Scientist: How does a binder grip a hydrophobic helical patch while accommodating the charges around its rim? That is the problem at this site on the Espin-like protein of Ziziphus jujuba.

The target sequence is: MGSVPRMTKPYRAAMRGKWTEVKSFYDKHNELLHTPLTAAGDTALHIAVYIVKTDLLEALLQKLKSESEDFPFNIEGYSPYQVKNEHGHTPLHLAAAAGNLPALKLLLDYDVELLNVQNNREETALFRAAAFGRTKVVRNLASRIHDKGPHLRRKDSTSILHIAILGKYFETAVELL

The starting 65-residue minibinder is: MFFIFYRYLEFFKYVKKKLKKKFKKNGLEGNPDLYKRLLERMFRKIVYLFLEFINYYDDDFFFFR

In silico complex, binder last:
């Protein structure tokens, strides 16, 4: 997916791992932190989960945290960490599908309620990790979840075990037994 | 239908192989009754998952439970 024209520079910097350039851009243009970088609706926070090192992700999370602390009142239920792209994916959904455990842990340190957010298919991050056979992520997310029931099926009622088995992710399927 | 059945059969074979390997690694080869009980329990779970799937997605077949 290509970048939105206005956002080409920060998108390319992010893709090349130039996190200081991305950080510098958003230092000057903090108002664009919430603006999509891609036509698919990905923000900088979404893109950052695909970078091996979490330096950019952490820098962006710190900026979002500082922004919320400067706001004189909290809007109940609002979380900048739960931003969704066109598919309803939060950064946690993307980290889970990619198998990026460090990014996943970092995101959950900022907002534990990301565990329960559903995308447009009513899939949680746990379901996404299972669909992509990410056994270590599945194990980590499962250990954090008290009530697993809401995580076991998506909108079309496909079970988390079924999706893992169909994908031949048998190690992942065993983890979910 | 046959490819889905085959996929669940593949999964059962994987579970059986994994359980056998775990028994060998932990020195439990001398307890065949425990192995059989655990394998039967896993088999029942896998059969249940398969039947749940075909009942849910089968528009044209008789439903058997």

Colleague: All structures and outcomes here are model predictions, untested by experiment. Residues numbered above 150 are the target's; the others we discuss are the binder's. Each mutant is compared with its parent, the best design so far.

Scientist: Binder Y8 hydrogen-bonds to target H162, F53 touches that histidine, and F11 and Y14 cover F170 and V174. What does Y8->W + F11->W + Y14->W + F53->L do?

Colleague: Predicted binding is greatly reduced, and the model cannot place the binder reliably. The tryptophans may overcrowd the first helix's contact face.

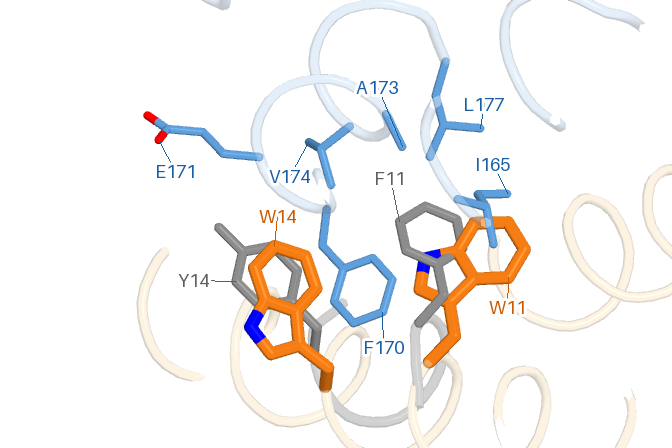
F11->W + Y14->W overlaid on the parent's pose near F170 and V174, with old side chains gray, new ones orange and target residues blue. Here and below, any dashes link polar atoms that lie close in one sampled model; the description keeps to bonds found in a majority of the models.

Scientist: And Y8->E + E10->N? Y8 also touches I165, while E10 forms a salt bridge with K168.

Colleague: It comes out far behind in the prediction, with no dependable arrangement. Losing the ring, the charge pair or both could be responsible.

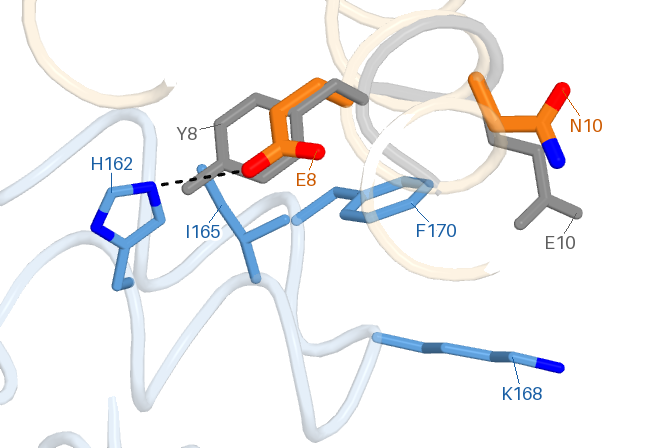
Y8->E + E10->N near target H162, I165 and K168.

Scientist: What about Y14->F + L49->V + F53->Y + Y56->L? Y14 meets F170, E171 and V174. On the second helix, L49 touches L161, F53 touches H162, and Y56 hydrogen-bonds to D156's backbone.

Colleague: Predicted binding is improved, making this the parent. F14 and Y53 keep the same neighbors, V49 adds H162, and L56 has no stable contact. Elsewhere, K18 gains a salt bridge to E171 and K45 a hydrogen bond to L177's backbone, suggesting better overall seating.

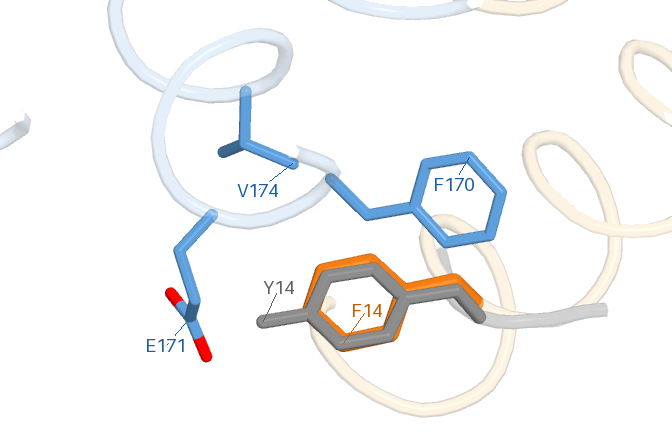
Y14->F beside target F170, E171 and V174.

Scientist: E10 and F14 touch F170, V49 spans L161 and H162, and E52 pairs with R153. How does E10->K + F14->Y + V49->A + E52->N fare?

Colleague: It is less likely to bind, by the model. A49 misses H162, N52 only grazes R153, and K18 loses E171. The missing salt bridges probably contribute.

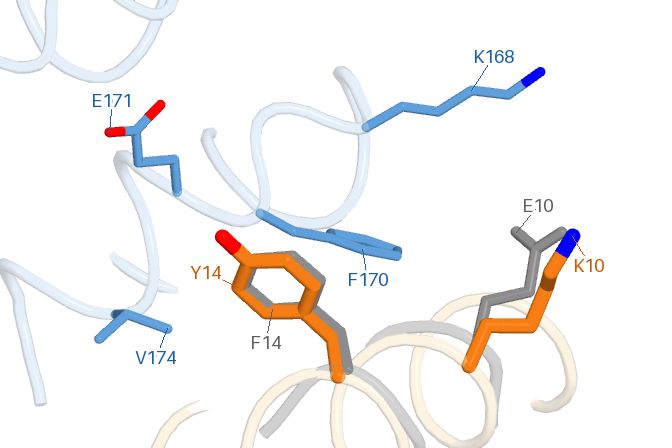
F14->Y + E10->K near target K168, F170 and E171.

Scientist: Consider V15->S + K45->R + V49->K + Y53->I. V15 brushes V174 and L177, K45 bonds to L177's backbone, and V49 and Y53 touch H162.

Colleague: Predicted binding is sharply reduced, and placement is uncertain. Burying lysine's charge beside hydrophobic L161 could be costly.

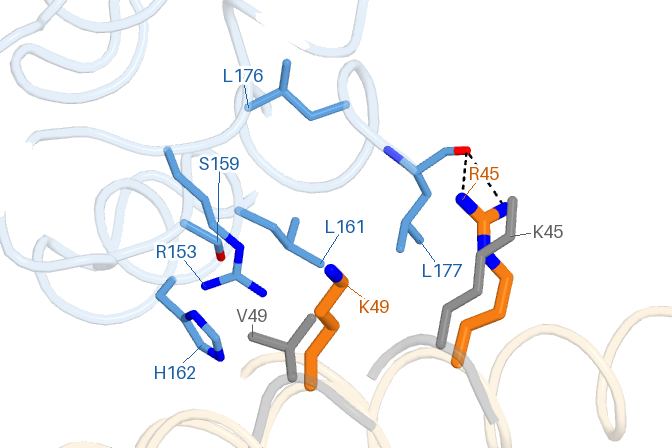
V49->K + K45->R near target L161, H162 and L177.

Scientist: F11 nestles among I165, F170, A173, V174 and L177. F14 covers F170, I46 meets L177, and E52 pairs with R153. What of F11->L + F14->M + I46->L + E52->V?

Colleague: This falls far behind in the prediction, without a settled position. The replacements are hydrophobic, but perhaps cannot match the broad surfaces of aromatic rings.

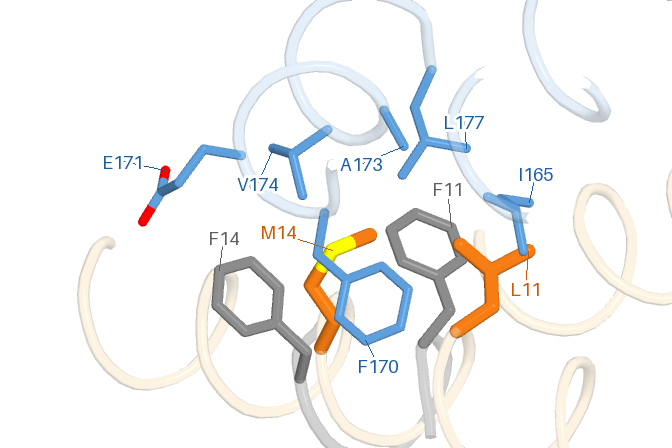
F11->L + F14->M overlaid on the parent's pose near target I165, F170 and V174.

Scientist: And V15->F + K18->W + K45->I + E52->N? V15 skims L177, while the others make polar links to E171, L177 and R153, respectively.

Colleague: Predicted binding is reduced. F15 reaches L177 and W18 touches V174, but the binder shifts and F11 loses L177. The added bulk apparently cannot repay the lost polar links.

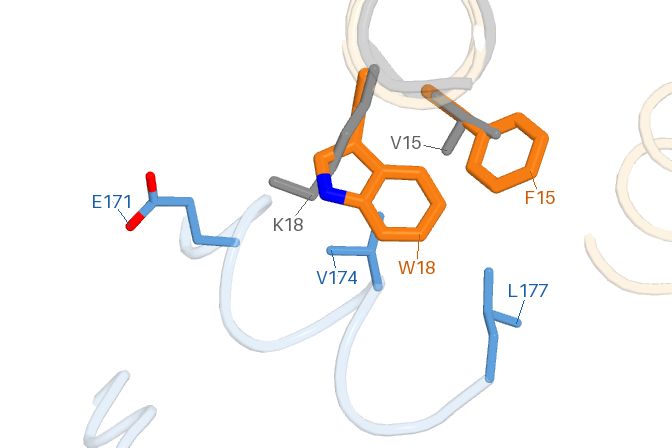
K18->W + V15->F beside target E171, V174 and L177.

Scientist: What happens with Y8->R + F14->Y + I46->V + E52->A? The old partners include H162, F170, L177 and R153, in that order.

Colleague: The model finds it much less likely to bind and offers no trustworthy complex. Both helices change, so the cause is unclear.

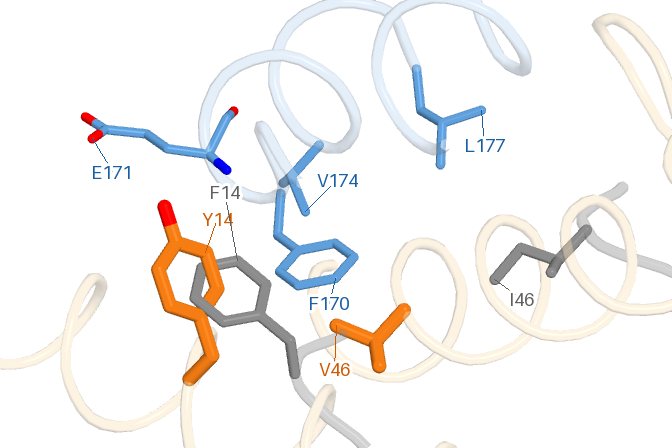
F14->Y + I46->V near target F170, V174 and L177.

Scientist: I4 touches L166, and R7 lies along I165, K168 and F170 while hydrogen-bonding to L166's backbone. E10 meets F170; V49 meets L161 and H162. How about I4->V + R7->L + E10->D + V49->M?

Colleague: It comes out behind in the prediction. L7 preserves the packing but cannot make arginine's hydrogen bond, V4 loses L166, and M49 loses H162. These losses plausibly add up.

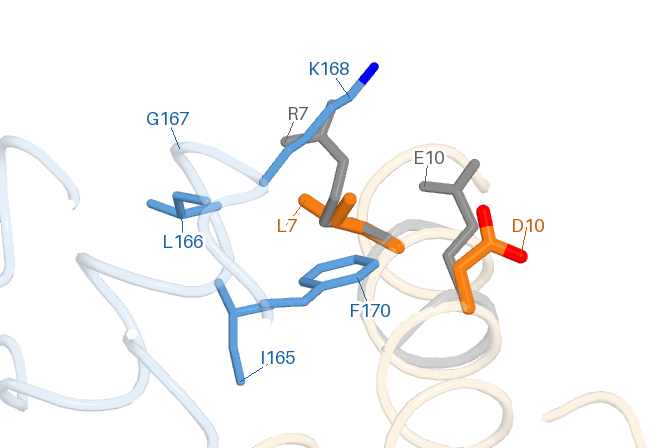
R7->L + E10->D near target L166, K168 and F170.

Scientist: Take E10->Q + F14->L + K18->R + K45->R. E10 and F14 share F170, while the lysines engage E171 and L177.

Colleague: Predicted binding is greatly reduced. R18 adds a salt bridge to E175 and R45 a bond to L176's backbone, but L14 loses E171 and V174, and R7 loses I165. Extra polar contacts seem a poor substitute for that packing.

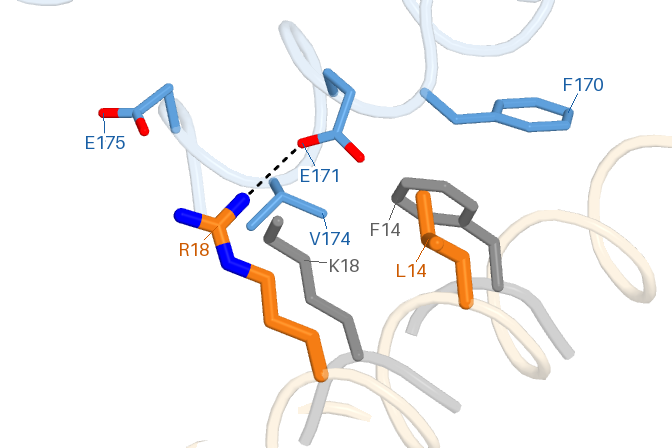
F14->L + K18->R beside target F170, E171, V174 and E175.

Scientist: With F11 in the hydrophobic patch and K18 paired with E171, what does F11->L + K18->E do?

Colleague: It is far less likely to bind, by the model. L11 no longer reaches V174 or L177, and E18 makes no lasting contact. Incomplete filling and repulsion from E171 could both matter.

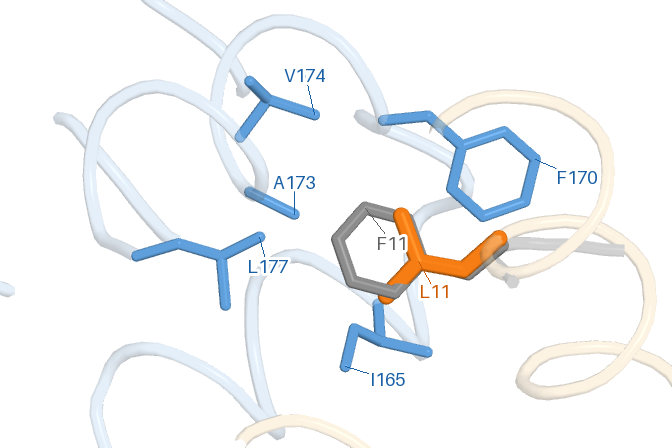
F11->L among target I165, F170, V174 and L177.

Scientist: What about F11->G + V49->W, changing that same ring and the valine against L161 and H162?

Colleague: Predicted binding is severely reduced, with no clear docking geometry. Glycine probably leaves a cavity and loosens the helix, while tryptophan may not fit.

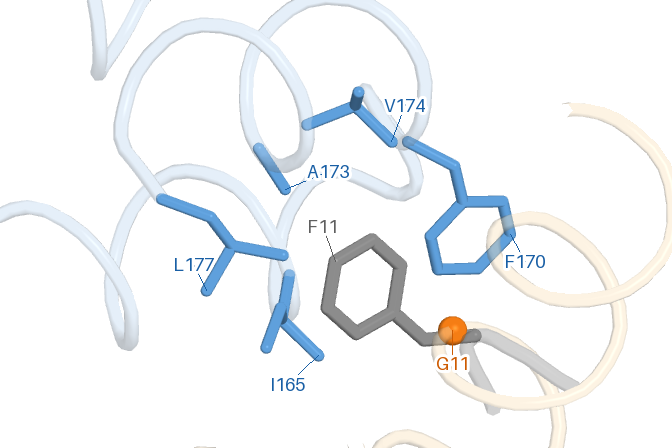
F11->G among target I165, F170 and A173.

Scientist: K45 and I46 both contact L177. How does K45->W + I46->W compare?

Colleague: It lands far behind in the prediction, its placement unresolved. Adjacent bulky rings may hold the second helix away from the target.

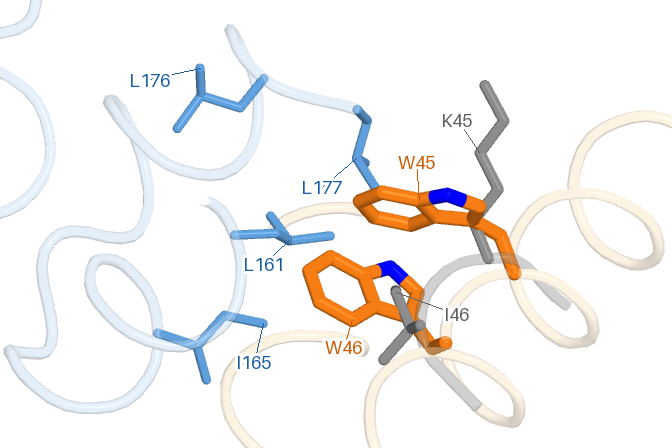
K45->W + I46->W overlaid on the parent's pose near target L161 and L177.

Scientist: And F11->L + V15->W + I46->T + E52->V? F11, I46 and, marginally, V15 meet L177; E52 pairs with R153.

Colleague: Binding is much less likely by the model, which finds no convincing fit. Bulk at 15 seemingly cannot offset smaller neighbors and a missing charge.

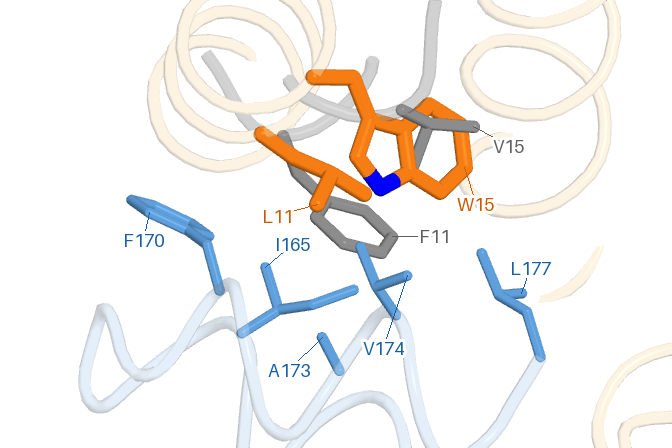
F11->L + V15->W near target F170, V174 and L177.

Scientist: Neither D58 nor D60 consistently touches the target. What does D58->F + D60->R bring?

Colleague: It comes out ahead in the prediction and becomes the parent. R60 forms a salt bridge with D156, while F58 stays unengaged. The new charge pair is the likely reason, though neither mutation is isolated.

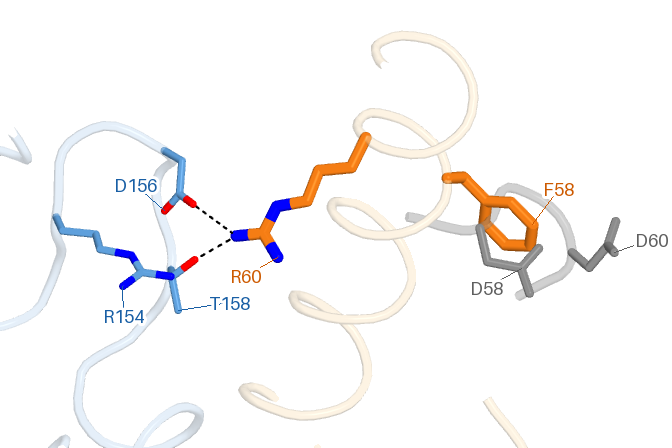
D60->R + D58->F near target D156 and T158, with the old binder overlaid on the new pose.

Scientist: What about F11->W + V15->I? F11 occupies the hydrophobic patch, and V15 grazes its edge.

Colleague: Predicted binding is strongly reduced, leaving no reliable structure to inspect. The space at 11 may be too tight for tryptophan, although isoleucine could contribute.

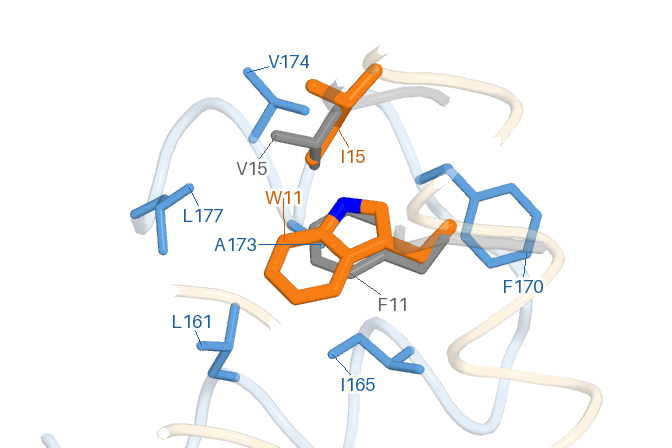
F11->W + V15->I near target I165, F170 and L177.

Scientist: L9 and Y35 lack stable target contacts, M42 touches L177, and E52 pairs with R153. How does L9->I + Y35->F + M42->K + E52->D fare?

Colleague: It is more likely to bind, by the model, and becomes the parent. K42 and D52 keep those partners, I9 and F35 remain unengaged, and R60 now rests against D156. Such similar contacts do not clearly explain the gain.

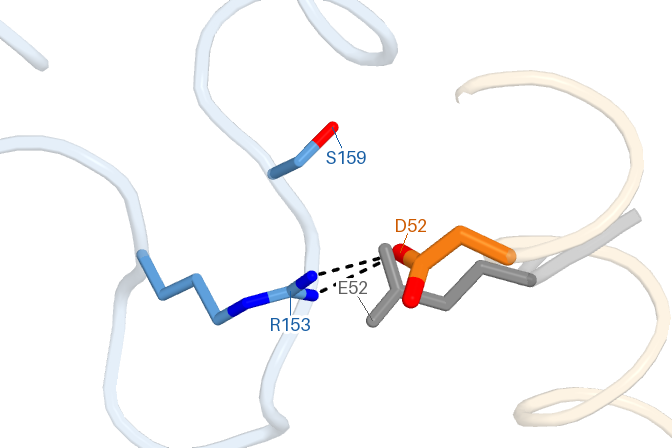
E52->D beside target R153 and S159.

Scientist: And R7->D + E10->L? R7 bonds to L166's backbone and lies near the similarly charged K168, while E10 touches F170.

Colleague: Predicted binding is reduced. L10 keeps F170 and D7 pairs with K168, but arginine's packing and hydrogen bond disappear. Those apparently outweigh the better charge match.

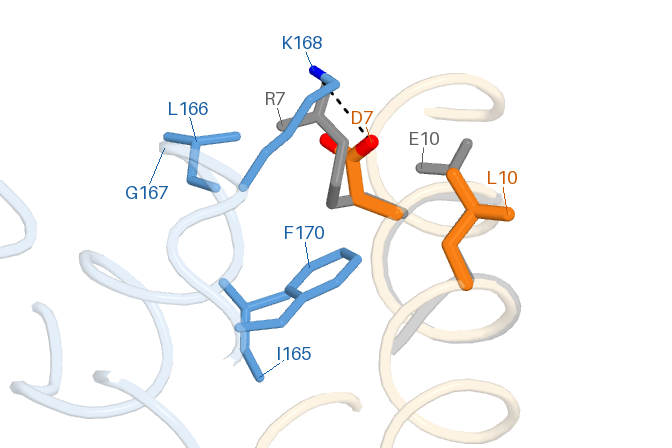
R7->D + E10->L near target L166, K168 and F170.

Scientist: Which design is best overall?

Colleague: The one carrying L9->I + Y14->F + Y35->F + M42->K + L49->V + E52->D + F53->Y + Y56->L + D58->F + D60->R, which comes out far ahead of the start in the prediction, with a confidently modelled interface.

Its sequence is: MFFIFYRYIEFFKFVKKKLKKKFKKNGLEGNPDLFKRLLERKFRKIVYVFLDYINLYFDRFFFFR

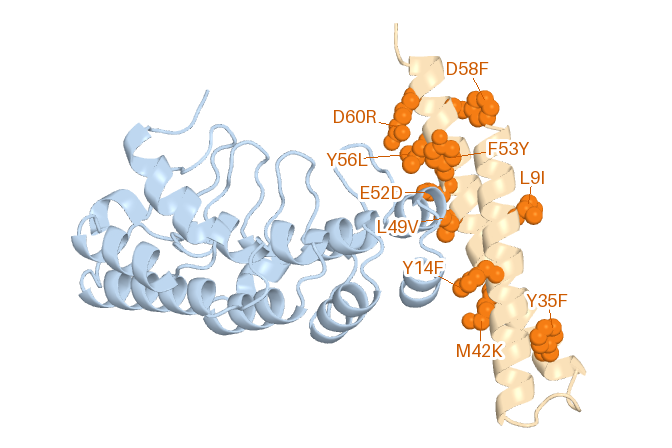
The final complex, with the target pale blue, the binder pale orange and side chains that differ from the start as orange spheres.

Scientist: So what does this target want from a binder?

Colleague: On the first helix, the predictions favor phenylalanines at 11 and 14 over F170 and V174, tyrosine at 8 against H162, and arginine at 7 reaching L166's backbone. On the second, they favor compact valine at 49 beside L161 and an aromatic ring at 53 against H162. Around the rim, they favor complementary charges: K18 for E171, an acid at 52 for R153 and R60 for D156, with K45 bonding to L177's backbone.

They disfavor mutants that shrink the central rings, crowd the interface with tryptophan or trade broad packing for another salt bridge. Because the mutations come in groups, each single-position preference remains an inference.